# A nanobody against the B12-binding N-terminal domain of methionine synthase

The target is the B12-binding N-terminal domain of human methionine synthase, the enzyme that converts homocysteine to methionine. The binder is a 122-residue nanobody.

Target sequence: QTDEWRNGPVEERLEYALVKGIEKHIIEDTEEARLNQKKYPRPLNIIEGPLMNGMKIVGDLFGAGKMFLPQVIKSARVMKKAVGHLIPFMEKEREETR

Starting nanobody: EVQLVESGGGLVQAGGSLRLFCAASGFTLSGRLIAWLRQAPGKRREWVAMIFVLDITGYADSVKDRFTISRDNAKNTVSLQMNSLKPEDTAIYFCAAEADEDDDDADDYLHWGQGTQVTVSS

In silico complex, binder last:
Amino acid sequence: QTDEWRNGPVEERLEYALVKGIEKHIIEDTEEARLNQKKYPRPLNIIEGPLMNGMKIVGDLFGAGKMFLPQVIKSARVMKKAVGHLIPFMEKEREETR
Amino acid sequence: EVQLVESGGGLVQAGGSLRLFCAASGFTLSGRLIAWLRQAPGKRREWVAMIFVLDITGYADSVKDRFTISRDNAKNTVSLQMNSLKPEDTAIYFCAAEADEDDDDADDYLHWGQGTQVTVSS
């Protein structure tokens, strides 16, 4: 049973997905975080928070020799997918605050 | 025509500093995973530093706090600032950049430079 991580908070799920390079739920989980406007009033807060935190963990694992470049590339692609989901909302935010 | 060119290598005394550059032509480095690797004579190529999306960085433990990777999108370059150099840092340093996903089916491809020699004398 490898899906127990799905039961945790969205922040932990995002970090886990980035570290493990799992794309399956990344859009769904990123949108869940975005809809929690009390915790993440701006899309950038999700990027600077749980998404950045996950990629920092990847960097630390790389530095410790526990993660190698092919796996790091998978993690980076998961991050790009999450950020790509947020970009349209960030653009709408910029238009509304002009 | 995709090309990566490293520069800035040379001879430096132990304790000194050197800054390497990796310049891209034919594609942009912005948003891509870029890594520096090195290979000393008779040894395996090893990872040194990398910069991810949003300029998140990672470093090998052997260079952490001495080396800094950074990206200059205006110049389309990535640089590696190397401080407190030691003789064991002597190697050919390579720049590698994430290739486009469209270029192949499942696995990631890297674009590689030809390398620049760094020699640290004691």

The target site is helical. It includes the nonpolar residues Met52, Met55, Phe62, Leu69, Pro70, Val72, Ile73, Ala76, Met79 and Val83, and the charged residues Glu48, Lys74, Arg77 and Lys80. Numbering is sequential along each chain and follows no antibody scheme.

All structures and effects on binding are computational predictions, not measurements. Each nanobody mutant is compared with the parent sequence, meaning the best design up to that point.

## 1. Leu29Phe + Leu110Ala

For binding the target, Leu29Phe + Leu110Ala is predicted to be beneficial, and it becomes the parent sequence. Position 29 in CDR1 makes no lasting target contact before or after. In CDR3, Leu110 rests against target Leu69 and Ile73, which alanine only grazes. The nanobody shifts, bringing its Leu37, Trp47 and Tyr109 against target Leu69, Gly63 and Pro70, respectively. A smaller side chain may let these neighbours settle closer, though neither replacement is tested alone.

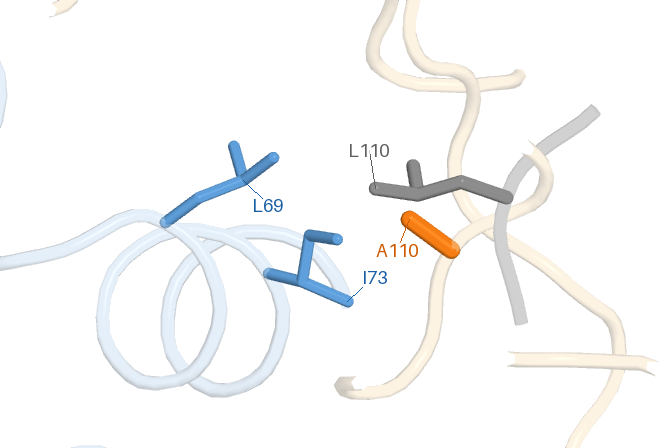
Leu110Ala beside target Leu69 and Ile73, with the old side chain gray, the new one orange and target residues blue. Each close-up shows one of several predicted models, with close polar atoms joined by dashes; some don't hold up in repeat predictions, and the text doesn't count them.

## 2. Phe52Ile + Ala96Leu + Glu101Tyr + Ala110Trp

This mutant is expected to bind more weakly than the parent sequence and is set aside. In CDR2, Phe52 lies against target Met55, Ala76, Met79 and Lys80, whereas isoleucine makes only glancing contacts. In CDR3, Leu96 meets target Leu69 and Tyr101 stays against target Arg77. Trp110 hydrogen-bonds to the backbone of target Leu69 and covers that residue, Val72, Ile73 and Ala76. The pose moves, however, and framework Trp47 leaves target Phe62 and Gly63, suggesting that the local gains cost packing elsewhere.

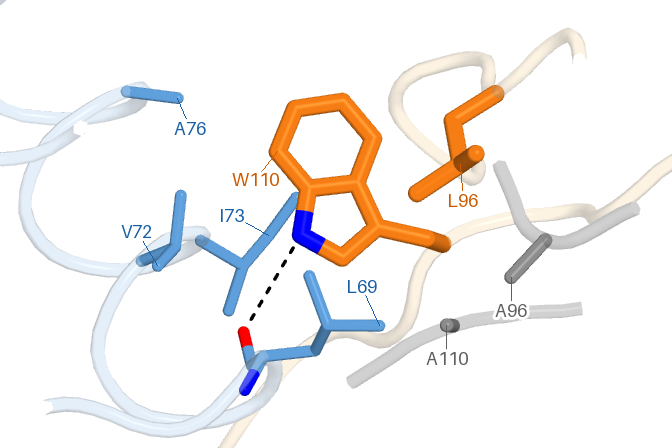
Ala110Trp and Ala96Leu with target Leu69, Val72, Ile73 and Ala76.

## 3. Phe52Leu + Leu54Trp + Asp100Gln + Ala110Val

These replacements are predicted to leave the nanobody less able to bind, and are not kept. Leu52 holds only target Met55, while Trp54 in CDR2 trades target Ile47 for Val83 and Ile87. In CDR3, position 100 still skims target Arg77, and Val110 presses on target Leu69 and Ile73. Binder Glu98 loses its salt bridge to target Lys80, one plausible contributor to the decline.

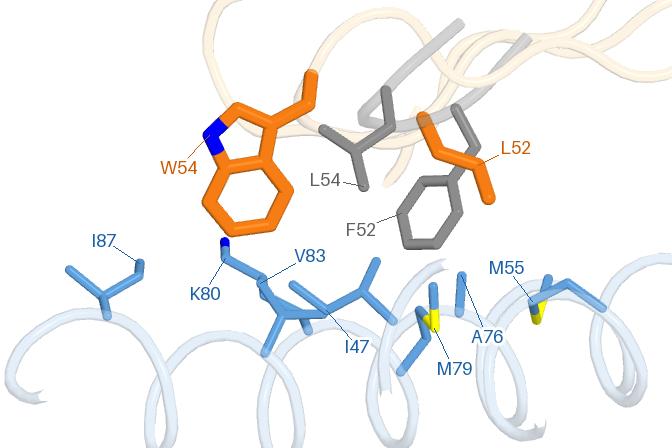
Phe52Leu and Leu54Trp with target residues including Ile47, Met55, Val83 and Ile87.

## 4. Tyr109Ile

With Tyr109Ile, computed binding deteriorates, so the parent sequence stands. Both CDR3 residues contact target Pro70, Ile73, Lys74 and Arg77, and Ile109 adds a hydrogen bond from its backbone to that arginine. These contacts do not explain the result, although binder Arg32 now approaches target Lys80, where like charges may repel.

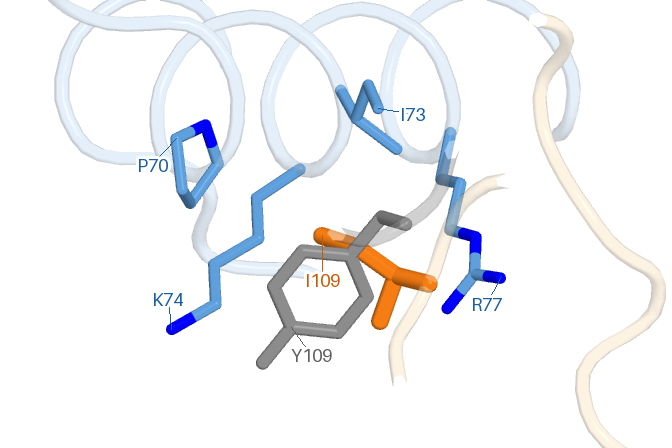
Tyr109Ile with target Pro70, Ile73, Lys74 and Arg77.

## 5. Ala110Ile

As far as modelled binding goes, Ala110Ile is detrimental, and alanine stays. Isoleucine turns light contact into packing against target Leu69, Pro70 and Ile73. Yet the nanobody moves, separating its Leu37 from target Leu69 and its Trp47 from target Gly63. This single replacement supports the inference that bulk at 110 disturbs how the framework sits, consistent with the leucine, tryptophan and valine variants.

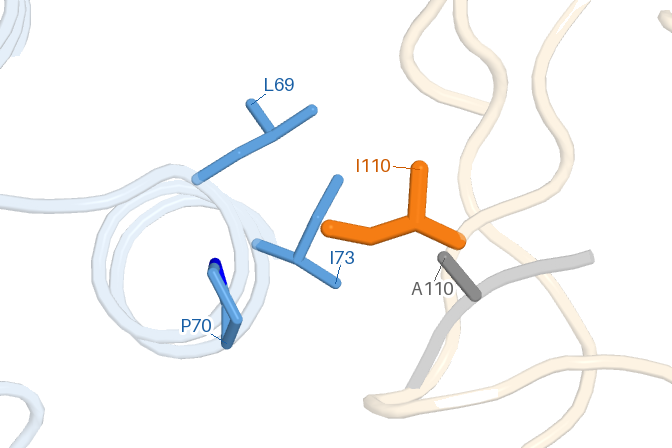
Ala110Ile with target Leu69, Pro70 and Ile73.

## 6. Phe52Met

The Phe52Met mutant is expected to bind on par with the parent sequence, which is retained. Methionine keeps the contact with target Met55 but gives up Ala76, Met79 and Lys80, while binder Met50 gains target Phe62. An aromatic ring seems dispensable here, perhaps because a flexible nonpolar chain permits compensating packing.

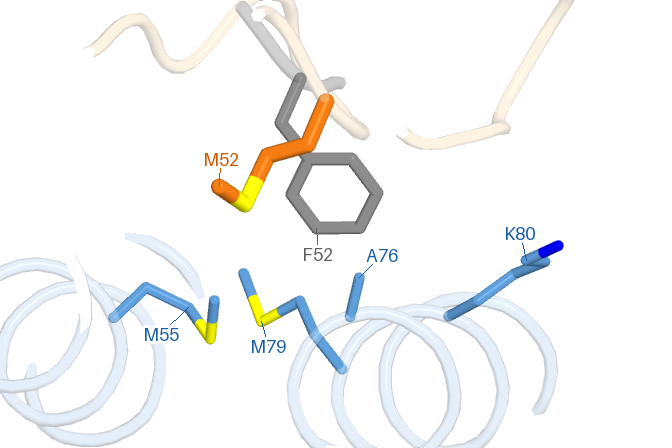
Phe52Met with target Met55, Ala76, Met79 and Lys80.

## 7. Arg32Lys + Ile34Val + Gly58Asn + Tyr109Ile

This combination is predicted to leave the nanobody far better able to bind, and it becomes the parent sequence. In CDR2, Asn58 hydrogen-bonds to the backbone of target Met55, where glycine makes no stable contact. In CDR1, Lys32 newly brushes target Lys80, and position 34 remains out of contact. Ile109 holds target Pro70, Ile73 and Lys74 but not Arg77, while binder Leu37 and Met50 gain target Phe62.

Because Tyr109Ile alone is unfavorable, the gain probably depends on its companions. The asparagine amide is an attractive explanation, but its effect is not isolated.

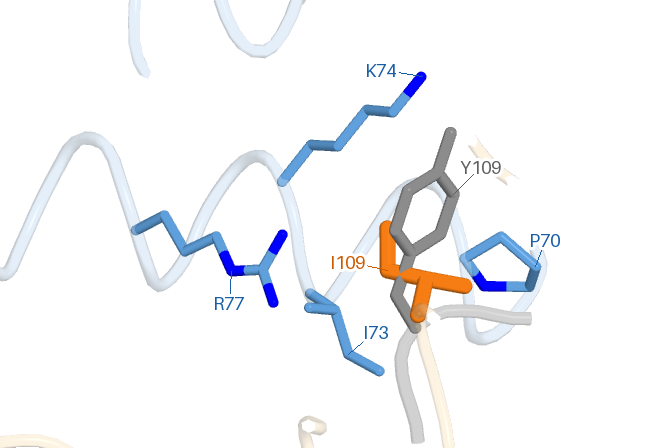
Tyr109Ile in the combined mutant, with target Pro70, Ile73, Lys74 and Arg77.

## 8. Leu33Met + Glu101Trp

With Leu33Met + Glu101Trp, predicted binding deteriorates sharply, and the pair is dropped. Met33 in CDR1 adds target Ile73 to leucine's contact with Ala76. Trp101 lies against target Ile73 and Arg77 but cannot reproduce glutamate's salt bridge to the arginine. Binder Trp47 and Met50 also leave target Phe62. The added nonpolar surface apparently fails to repay these losses.

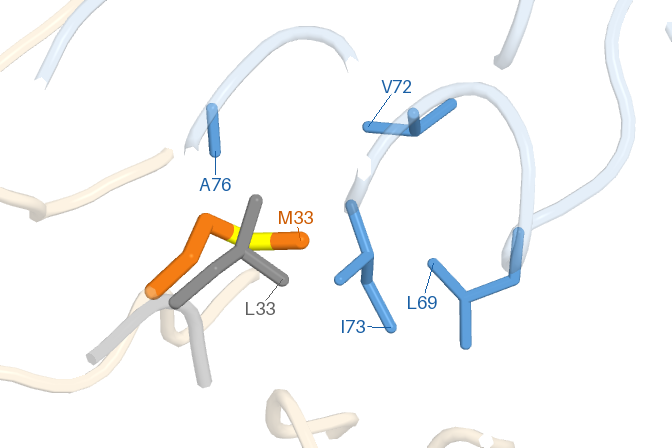
Leu33Met with target Leu69, Val72, Ile73 and Ala76.

## 9. Val53Phe + Ile56Gly

For computed binding, this CDR2 pair is strongly detrimental, and the parent sequence stands. Phe53 adds target Met79 to valine's contacts with Lys80 and Val83. Gly56 scarcely reaches target Met52, against which isoleucine rests. Binder Asn58 loses its hydrogen bond, and Met50 leaves target Phe62 and Val72. Extra bulk near a flexible glycine may unsettle the loop.

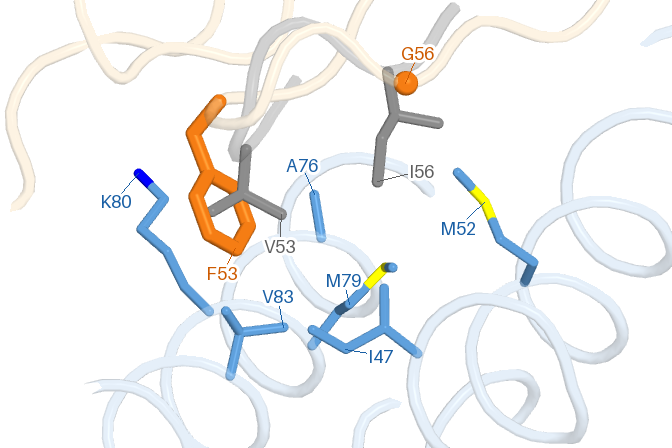
Val53Phe and Ile56Gly with target residues including Met52, Met79, Lys80 and Val83.

## 10. Phe52Trp + Ile56Phe + Glu98Ile + Ile109Val

This mutant is expected to bind far more weakly than the parent sequence and is discarded. Both new aromatics extend their reach, Trp52 to target Met52 and Ala76, and Phe56 to target Leu44, Ile47 and Glu48. In CDR3, however, Ile98 forfeits the salt bridges to target Arg77 and Lys80, and Val109 merely grazes target Ile73. The pose also shifts. Lost charge pairing is a plausible cause, though it cannot be separated from the other changes.

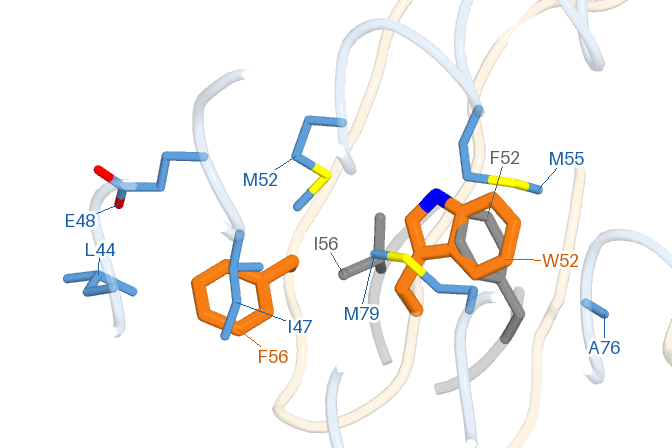
Ile56Phe and Phe52Trp with target residues including Leu44, Glu48, Met52 and Met55.

## 11. Leu33Phe + Phe52Leu + Ile56Leu + Asn58Gly

As modelled, these replacements leave the nanobody less able to bind, and none is carried forward. Phe33 spreads from target Ala76 onto Leu69, Val72 and Ile73, and Leu56 preserves the contact with target Met52. Leu52 keeps target Met55 but loses Met79, while Gly58 gives up the hydrogen bond to the target backbone. The result fits a useful role for Asn58 without proving it.

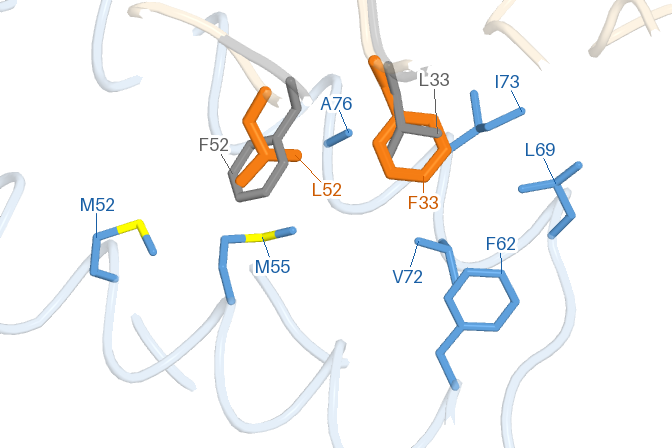
Leu33Phe and Phe52Leu with target residues including Met55, Leu69, Ile73 and Ala76.

## 12. Ile56Arg

With Ile56Arg, predicted binding improves slightly, and the mutant becomes the parent sequence. Arginine retains isoleucine's contact with target Met52 and adds a salt bridge to target Glu48. Binder Phe52 also reaches that methionine. A hydrocarbon stem with a positive tip seems suited to this boundary between nonpolar and acidic surface.

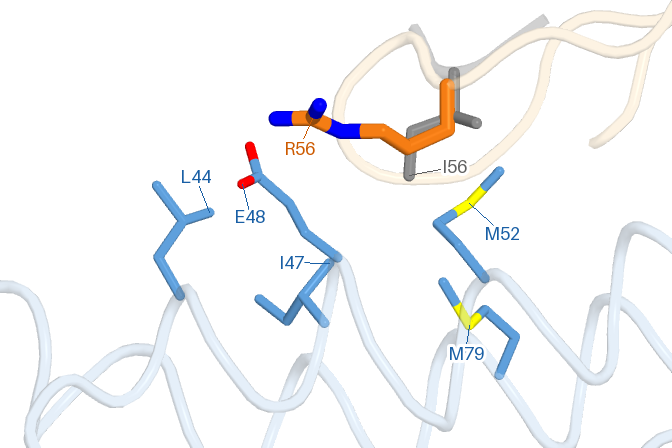
Ile56Arg with target Leu44, Ile47, Glu48, Met52 and Met79.

## 13. Ala99Trp

As far as predicted binding goes, Ala99Trp is detrimental, so alanine remains. Either CDR3 residue hydrogen-bonds through its backbone to target Arg77, and the indole finds no packing partner on the target. Binder Gly31 loses its backbone hydrogen bond to target Lys80, and binder Leu37 and Met50 leave target Phe62, suggesting an indirect cost of bulk.

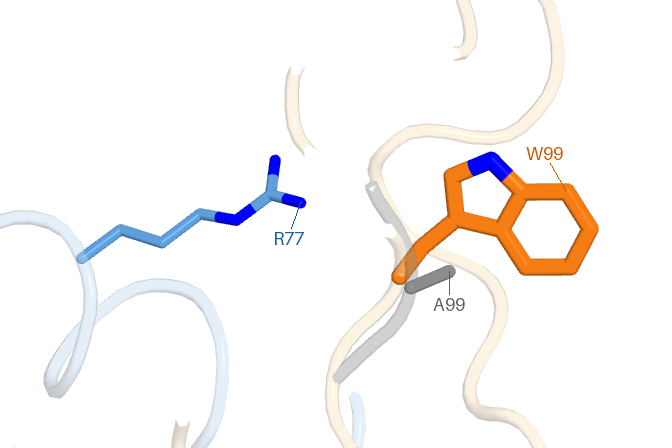
Ala99Trp with target Arg77.

## 14. Gly31Glu

The Gly31Glu mutant is expected to bind about as well as the parent sequence and is not adopted. In CDR1, glycine's backbone hydrogen bond to target Lys80 gives way to a faint contact with the same lysine. No salt bridge forms, which may explain why the added negative charge brings no benefit.

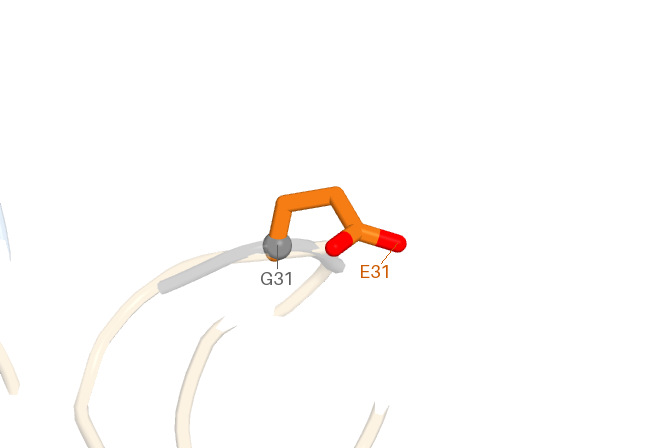
Gly31Glu, with no target residue near enough to be drawn.

## 15. Ile109Gly

Ile109Gly is predicted to leave the nanobody about as able to bind as before, and the parent sequence is kept. Packing against target Pro70, Ile73 and Lys74 dwindles to light contact with Ile73 and Arg77. Binder Asp108 takes up target Pro70, perhaps compensating. Isoleucine seems to contribute little despite its contacts, in keeping with its earlier showing against tyrosine.

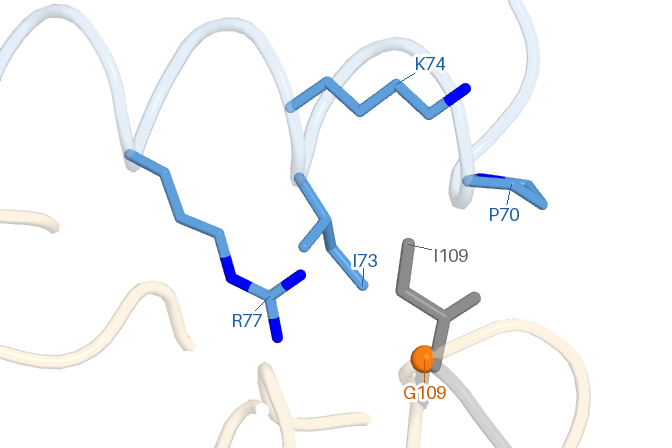
Ile109Gly with target Pro70, Ile73, Lys74 and Arg77.

## What the target wants from a binder

The best design overall is mutant 12, predicted to bind far better than the start, with a confidently modelled interface. It carries Leu29Phe + Arg32Lys + Ile34Val + Ile56Arg + Gly58Asn + Tyr109Ile + Leu110Ala.

Final nanobody: EVQLVESGGGLVQAGGSLRLFCAASGFTFSGKLVAWLRQAPGKRREWVAMIFVLDRTNYADSVKDRFTISRDNAKNTVSLQMNSLKPEDTAIYFCAAEADEDDDDADDIAHWGQGTQVTVSS

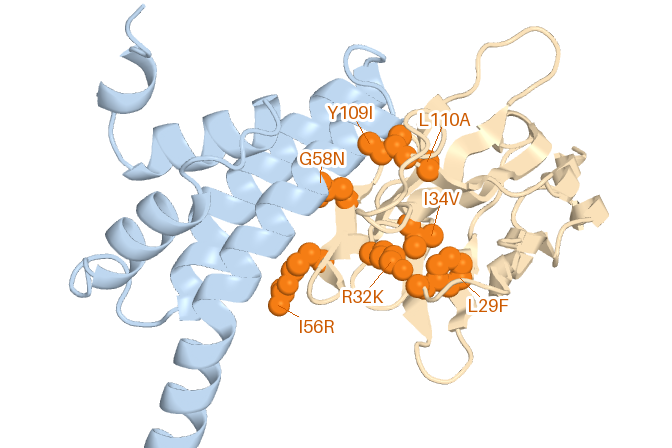
The whole final complex, with the target pale blue, the binder pale orange and side chains that differ from the start as orange spheres.

The predictions favor matched polar groups: binder Glu98 and Glu101 facing the target's Arg77 and Lys80 patch, Asn58 bonding to the backbone of target Met55 and, modestly, Arg56 pairing with target Glu48. Support for the glutamates and asparagine comes only from combined replacements.

They also favor nonpolar packing, with binder Leu37, Trp47 and Met50 around target Phe62, phenylalanine or methionine at 52 against target Met55, Leu33 on target Ala76, and Val53 and Leu54 on target Val83. Position 110, beside target Leu69, fares best as a small alanine.

The predictions disfavor bulk at binder positions 99 and 110, and combinations that gain local packing while sacrificing salt bridges or the contacts around target Phe62.